Side chains at an antibody interface with a Candolleomyces DRBM domain

The surface this antibody covers is made of parts of two helices, an exposed strand with acidic residues at one end, and a largely hydrophobic loop near the C-terminus. It belongs to a DRBM domain-containing protein from Candolleomyces, and the sequence here may be just one domain of that protein. All structures and outcomes below are computed, not measured.

The target sequence: MKFNNAAQRIFGSTARPVVIVQETNDREKRWSAEARVLSQSGDDLVGQGSAAKKQKAKDIAAKAGIEWLRSQYPLVNLSGV

The starting antibody Fv: VH: QVQLVQSGAEVKKPGSSVKVSCKASGGTSIVSYTSWVRQAPGQGLEWMGWIIHRNGTTNYAQKFQGRVIITADESSNTAYMELNSLKSEDTAVYYCAKTFYYLQRGSGISTAKIEEIWGQGTMVTVSS VL: DIVLTQTPLSLPVSLGDQASISCRSSQSLVTSIGVNNLHWYLQKPGQSPKLLIYKASNRASGVPDRFSGSGSGTDFTLKISRVEAEDLGVYFCSQWGQDPTITFGAGTKLELK

Folding the sequences together gives this model.
Amino acid sequence: MKFNNAAQRIFGSTARPVVIVQETNDREKRWSAEARVLSQSGDDLVGQGSAAKKQKAKDIAAKAGIEWLRSQYPLVNLSGV
Amino acid sequence: QVQLVQSGAEVKKPGSSVKVSCKASGGTSIVSYTSWVRQAPGQGLEWMGWIIHRNGTTNYAQKFQGRVIITADESSNTAYMELNSLKSEDTAVYYCAKTFYYLQRGSGISTAKIEEIWGQGTMVTVSS
Amino acid sequence: DIVLTQTPLSLPVSLGDQASISCRSSQSLVTSIGVNNLHWYLQKPGQSPKLLIYKASNRASGVPDRFSGSGSGTDFTLKISRVEAEDLGVYFCSQWGQDPTITFGAGTKLELK
């Protein structure tokens, strides 16, 4: 949710934020998640995370994605996201 | 090749307003901003604010809040800066600059490459 | 607001010299993932400013490799390995903050002796 809002504020309709998740063979990191930005030029990995629980892996990836957005686009005010 | 062409020089009286245009020829990217920066004679650079053309989101330097209005016309690819209640210390060259961010894919986390093009500048003289 | 202090304010050189310009920020400019939002510009006489270096160390398109940027946090340096005539002018550092302020240093004039 917060990652999607932050990305929408930066990219609008020109790119779509997504968090994908996949199960792994690692018991302690059963879930691997990626925050990505999809555009006409392809998709771009902007955050990642893994955890034993699916939602935690997604939250880690999304948080990393938000920090990536703040760092790369400092002129866009992302407070309140 | 992106170029920015600004409107011509203006002479204004104190208390009046000026509106400077900045037309871009070409250039598309996922994310772009138009900033307005001024330079008084013999002085350094002073940022005034920016706008995202596509959705009209703006942000202004605190010094100019309440006096500056930055707008964009997406159909003509033109940004505008209006400065109100002019004073002699507003005498400056006013520049527009367009900053482009490109996502650059690597073997892991992507990065945002920056390119930036400036207009030729618009001299605004405020004198009584 | 973040204050950028450039030194020196004037830098007389001969062509072929190395040149080094410092920019010090009143607050750290490095983000949580190691990005430094400190940029360098050159304004040649009678011209608009031009971006040279973005995010401390990345050369903008078309900028010769004799220009390099370094530093992190509060202390940043622009170096020119061999000054050419087209390098003369005023160099500005600039910071781009999250609560969107942009500020500039006062400038460093690179000029012939």

Numbering is sequential along each chain, and binder residues are labelled heavy or light. At the start, heavy CDR-H3 lies along target Asp43 to Gly47, light CDR-L1 meets the helix bearing target Glu67 to Gln72, and both chains surround target Leu75. Each step is compared with the parent sequence, meaning the best design so far.

Step 1 is light p.Gly97Ser, in CDR-L3, and it brings a large predicted gain. Glycine and serine both only graze target Pro74 and Leu75, but neighbouring light Gln98 gains a hydrogen bond to the Pro74 backbone. Serine allows fewer backbone conformations than glycine, so it may help by settling the loop. The swap enters the parent sequence.

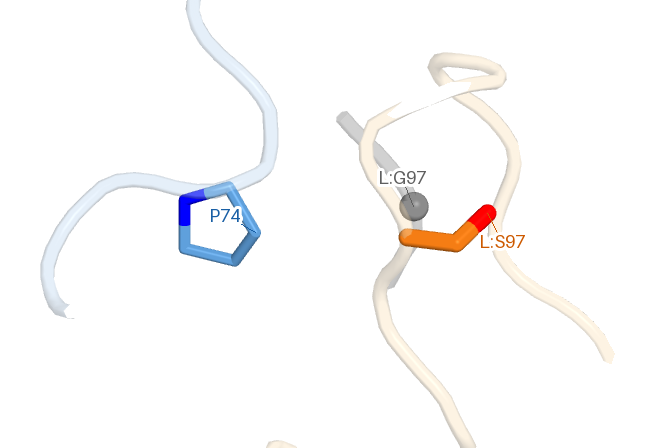
Light p.Gly97Ser near target Pro74, with the old side chain gray, the new one orange and target residues blue, as in all close-ups. These views use one predicted model apiece and draw its polar contacts as dashes; the discussion ignores those that don't recur across predictions.

Step 2 combines heavy p.Tyr101Ala and p.Ile109Phe, both in CDR-H3, and is predicted to bind far worse. In the parent sequence, heavy Tyr101 rests against target Tyr73, and heavy Ile109 covers target Leu45, Val46 and Gly47. The variant cannot be placed reliably. Alanine may leave a gap or phenylalanine may crowd the strand; the effects cannot be separated, and neither swap is kept.

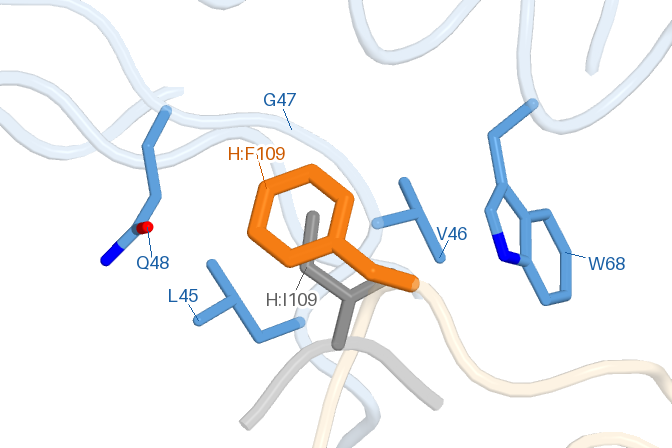
Heavy p.Ile109Phe with target Leu45, Val46, Gly47, Gln48 and Trp68.

In step 3, light p.Val35Thr gives a much poorer predicted binder. This CDR-L1 valine sits against target Ser71, and with threonine no dependable complex emerges. The two side chains are nearly the same shape, so the likely cost is putting a hydroxyl where a methyl group fits. Valine stays.

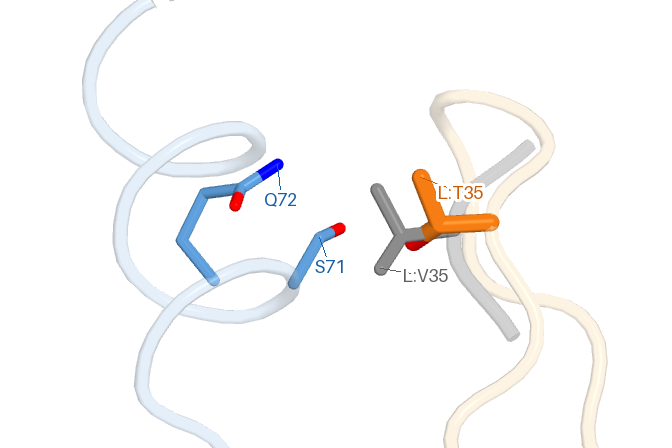
Light p.Val35Thr beside target Ser71 and Gln72.

With heavy p.Arg105Ala in step 4, the modelled interaction gets much weaker. The CDR-H3 arginine hydrogen-bonds to the backbone of target Asp43, whereas alanine only brushes target Asp44. Light Gln98 also loses its bond to target Pro74, and new contacts elsewhere do not compensate. A long, positive side chain plausibly suits this acidic patch, and arginine is retained.

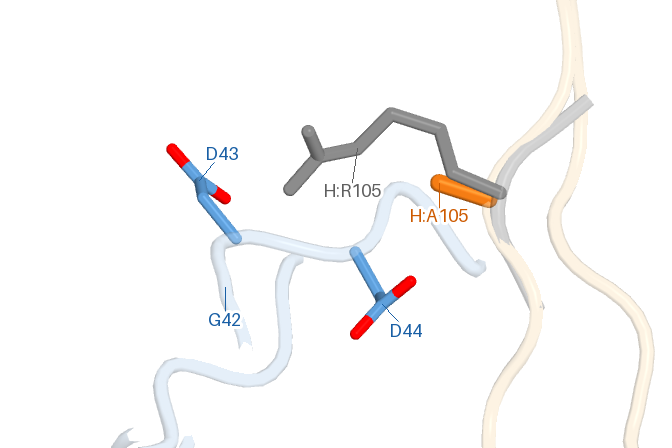
Heavy p.Arg105Ala near target Gly42, Asp43 and Asp44.

Step 5 pairs heavy p.Tyr33Arg in CDR-H1 with heavy p.Trp50Asn in CDR-H2, for a large predicted loss. Both original rings lean on target Leu75, and the variant's binding position is uncertain. Charged and polar groups are probably poor company for a leucine, though neither swap can be blamed individually. Both are dropped.

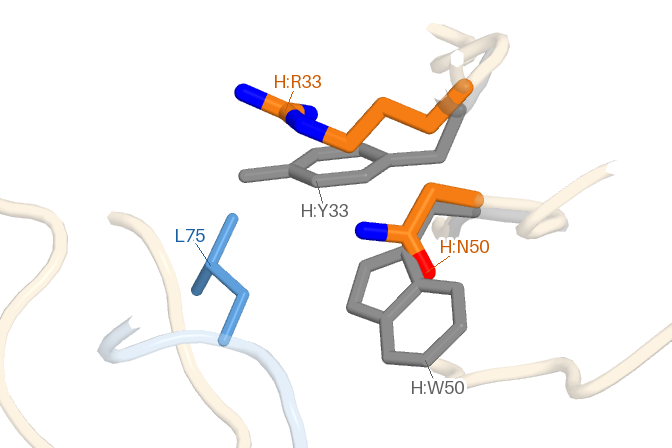
Heavy p.Tyr33Arg and p.Trp50Asn around target Leu75, with the variant laid onto the earlier design's pose.

Step 6, heavy p.Tyr33Leu with heavy p.Gln104Arg, is predicted to be very harmful. Leucine still contacts target Leu75, and the CDR-H3 arginine, like the glutamine before it, hardly reaches target Asp44. Elsewhere, heavy Arg54 gains a hydrogen bond to the target Arg9 backbone, while heavy Ile30 and light Gln98 lose theirs to target Thr14 and Pro74. The local contacts do not explain so large a drop. The pair is discarded.

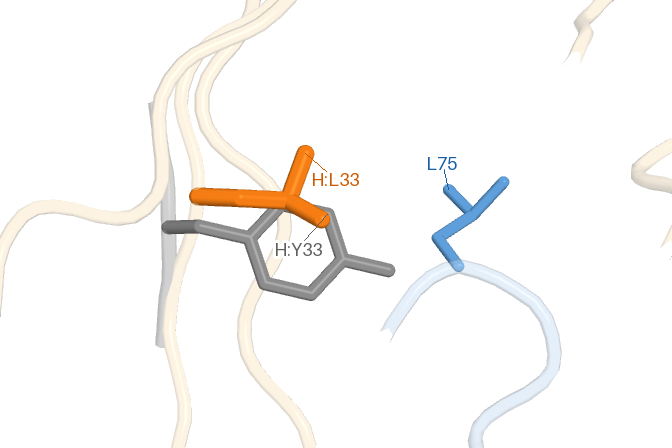
Heavy p.Tyr33Leu beside target Leu75.

Heavy p.Arg105Leu, step 7, is predicted to bind far worse. Leucine cannot reproduce the arginine's hydrogen bond to the target Asp43 backbone, and the model finds no convincing arrangement. Taken with alanine, this suggests that hydrophobic bulk is no substitute for a charged tip here. The parent sequence stands.

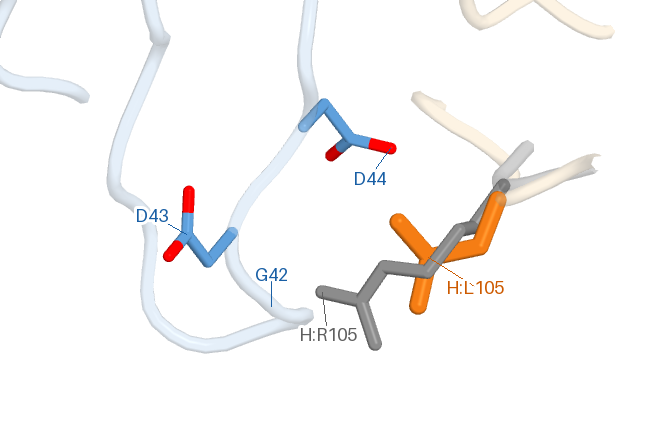
Heavy p.Arg105Leu near target Gly42, Asp43 and Asp44.

Step 8 makes heavy p.Tyr101Leu alone, and the result is a large predicted loss. Tyrosine lies against target Tyr73, while the leucine variant has no trustworthy placement. Hydrophobicity by itself appears insufficient, and shape may matter. The swap is not kept.

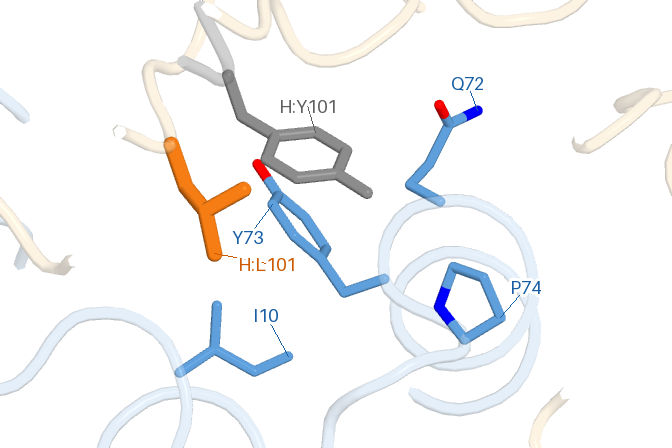
Heavy p.Tyr101Leu among target Ile10, Gln72, Tyr73 and Pro74.

In step 9, heavy p.Tyr33Ser makes the modelled interaction much weaker. The ring that meets target Leu75 is gone, and the complex cannot be modelled with confidence. Because this swap comes alone, it shows that the position matters in its own right, probably for the broad surface that tyrosine offers. Tyrosine remains.

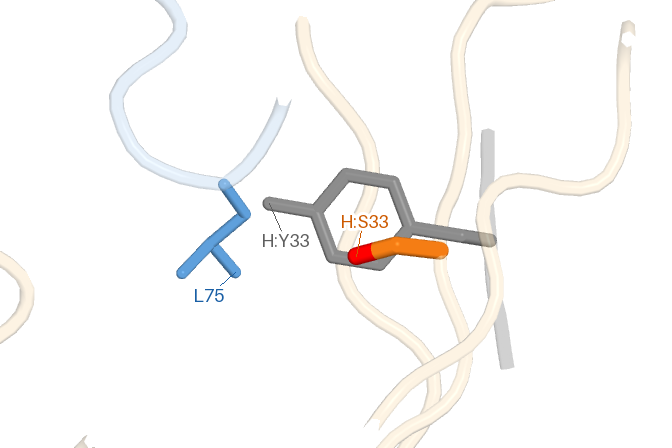
Heavy p.Tyr33Ser beside target Leu75.

Step 10, light p.Trp96Leu in CDR-L3, is predicted to be harmless. Tryptophan contacts target Leu75, and leucine contacts both Leu75 and Pro74. Heavy Ile52 and Tyr101 also close in on target Leu75, while light Asn37 loses its hold on target Ser71 and Pro74. Gains and losses seem to balance, so this side of the site can apparently repack. With no advantage, the swap is left out.

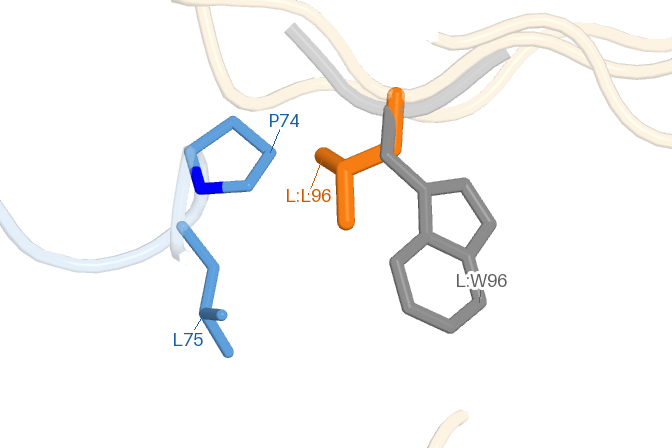
Light p.Trp96Leu with target Pro74 and Leu75.

Light p.Pro100His, in step 11, leaves predicted binding about the same. The CDR-L3 proline only skims target Leu75. Histidine lies against target Leu75 and Asn77 and hydrogen-bonds to the Pro74 backbone, but light Gln98 gives up its own bond to that backbone. One partner seems simply to replace another, and the parent sequence keeps proline.

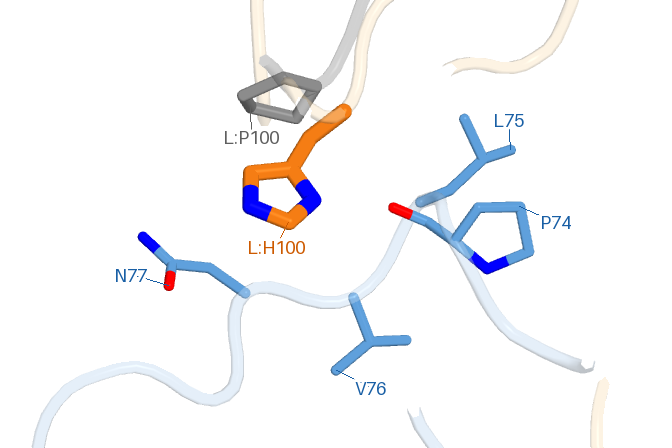
Light p.Pro100His along target Pro74, Leu75, Val76 and Asn77.

Step 12 is heavy p.Ser110Tyr, a far poorer predicted binder. This CDR-H3 serine nestles against target Asp44 and hydrogen-bonds to it, while its backbone bonds to target Trp68 and pairs with the backbone of target Leu45. With tyrosine, no reliable complex is found. Backbone pairing requires a close approach, which a bulky ring probably prevents. Serine is retained.

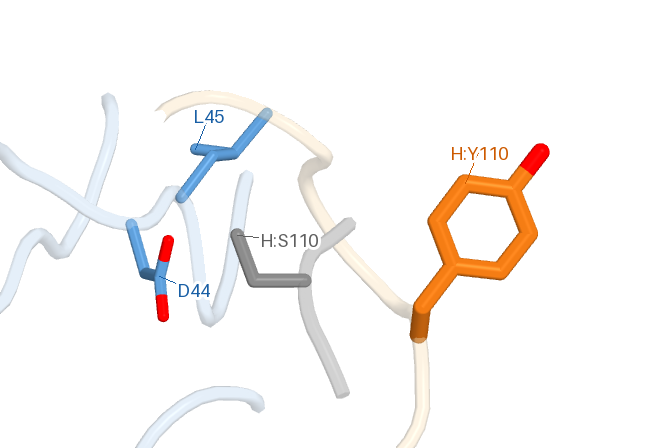
Heavy p.Ser110Tyr next to target Asp44 and Leu45.

In step 13, light p.Asn37Arg in CDR-L1 is predicted to bind worse. Asparagine hydrogen-bonds to the backbone of target Ser71 and touches target Pro74; arginine keeps only the Pro74 contact. Light Trp96 and Gln98 also lose contacts with target Leu75 and Pro74, respectively. A short amide seems better matched to the end of this helix, and it stays.

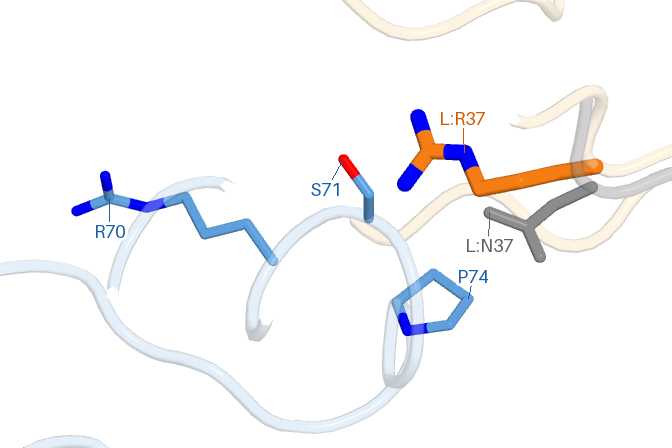
Light p.Asn37Arg near target Arg70, Ser71 and Pro74.

Step 14 joins heavy p.Thr111Met to light p.Asn37Glu, and the modelled interaction gets far weaker. The CDR-H3 threonine has only marginal contact with target Trp68 and Gln72, while light Asn37 bonds to the target Ser71 backbone. The variant's placement is unresolved. Glutamate cannot donate a hydrogen bond as asparagine does, but the larger methionine could also be responsible. Neither is carried forward.

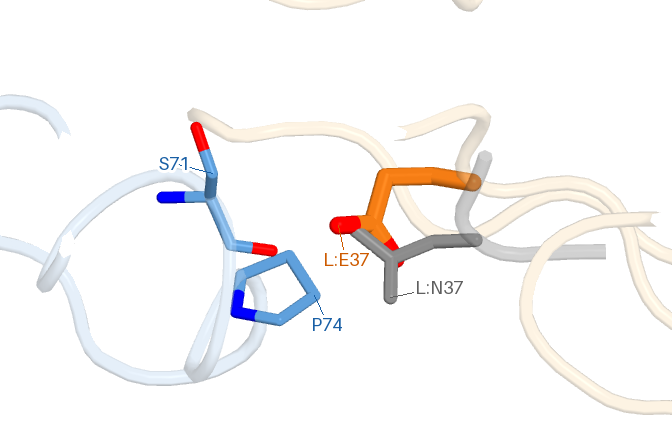
Light p.Asn37Glu near target Ser71 and Pro74.

Step 15 combines heavy p.Tyr101Val with light p.Ser32Asn, for a predicted gain. Valine keeps the contact with target Tyr73, and the CDR-L1 asparagine keeps serine's hydrogen bond to target Glu67. Heavy Ile30 and Ala112 actually lose backbone hydrogen bonds to the target, so the contacts do not explain the gain, and neither swap can take the credit alone. Heavy position 101 evidently need not be aromatic in this setting. Both swaps join the parent sequence.

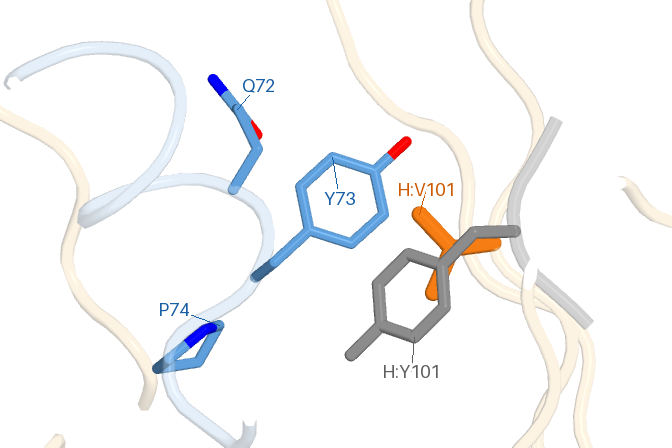
Heavy p.Tyr101Val with target Gln72, Tyr73 and Pro74.

Heavy p.Val101Leu, step 16, is predicted to be very harmful. Leucine still meets target Tyr73, but the surroundings shift. Heavy Leu103, Ile109 and Ala112 gain contacts, while heavy Ile30, Arg105 and Ile109 lose their packing against target Phe11, Asp44 and Gly47, respectively. Leucine has now fared badly against both tyrosine and valine, perhaps because its fork, farther from the backbone than valine's, fits less well than a compact branch or a flat ring. Valine stays.

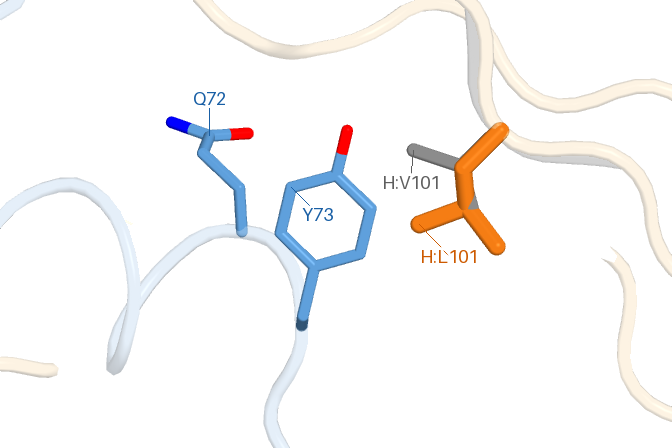
Heavy p.Val101Leu beside target Gln72 and Tyr73.

Step 17, heavy p.Arg105Asn, gives a poorer predicted binder. In the current parent sequence, arginine lies against target Asp44, forms a salt bridge with it and hydrogen-bonds to the target Ser41 backbone. Asparagine scarcely reaches target Asp43 and Asp44. Like alanine and leucine, it lacks both length and positive charge, which probably explains why none matches arginine. It is set aside.

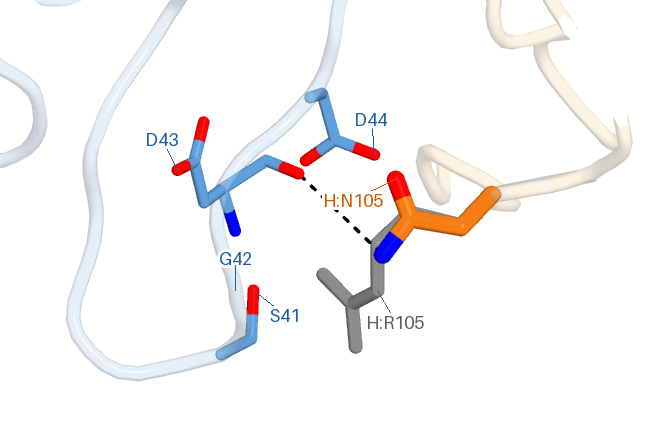
Heavy p.Arg105Asn near target Ser41, Gly42, Asp43 and Asp44.

In step 18, heavy p.Ala112Val in CDR-H3 is predicted to be helpful. Alanine contacts target Gln72, whereas valine also reaches target Trp68 and Tyr73. Heavy Leu103 gains contact with target Phe11, light Gln98 bonds to the target Val76 backbone, and light Lys55 moves its hydrogen bond to the backbone of target Gln72. The added methyl groups probably fill spare room beside the aromatic rings. The swap is kept.

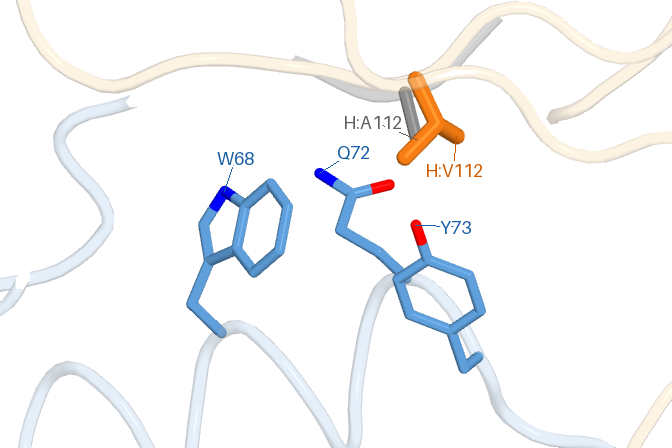
Heavy p.Ala112Val among target Trp68, Gln72 and Tyr73.

The best design overall carries heavy p.Tyr101Val and p.Ala112Val with light p.Ser32Asn and p.Gly97Ser. It is predicted to bind far better than the starting antibody, and its interface is modelled with confidence.

The final sequence: VH: QVQLVQSGAEVKKPGSSVKVSCKASGGTSIVSYTSWVRQAPGQGLEWMGWIIHRNGTTNYAQKFQGRVIITADESSNTAYMELNSLKSEDTAVYYCAKTFVYLQRGSGISTVKIEEIWGQGTMVTVSS VL: DIVLTQTPLSLPVSLGDQASISCRSSQSLVTNIGVNNLHWYLQKPGQSPKLLIYKASNRASGVPDRFSGSGSGTDFTLKISRVEAEDLGVYFCSQWSQDPTITFGAGTKLELK

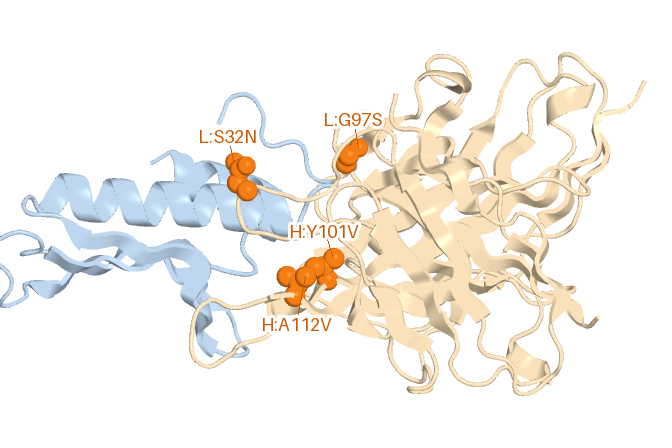
The whole final complex, with the target pale blue, the binder pale orange and side chains that differ from the start as orange spheres.

Along the target's strand, the predictions favor a long, positive arginine at heavy 105 near Asp43 and Asp44, and a small serine at heavy 110, where the backbones pair. Around target Trp68, Gln72 and Tyr73, they favor compact hydrophobic packing, with valine at heavy 112 and, in a design that also has light Asn32, at heavy 101. Near target Ser71, they favor nonpolar light Val35 and the short amide of light Asn37. Target Pro74 and Leu75 are best served by keeping aromatic heavy Tyr33 and by serine at light 97, which may position light Gln98 against the target backbone. Light 96 tolerates leucine, and light 100 tolerates histidine.

The predictions argue against shortening and neutralizing heavy 105, a bulky ring at heavy 110, leucine at heavy 101, serine at heavy 33, threonine at light 35 and arginine at light 37. Heavy Trp50 and Ile109 sit in the interface but change only in paired swaps, so their individual needs remain open.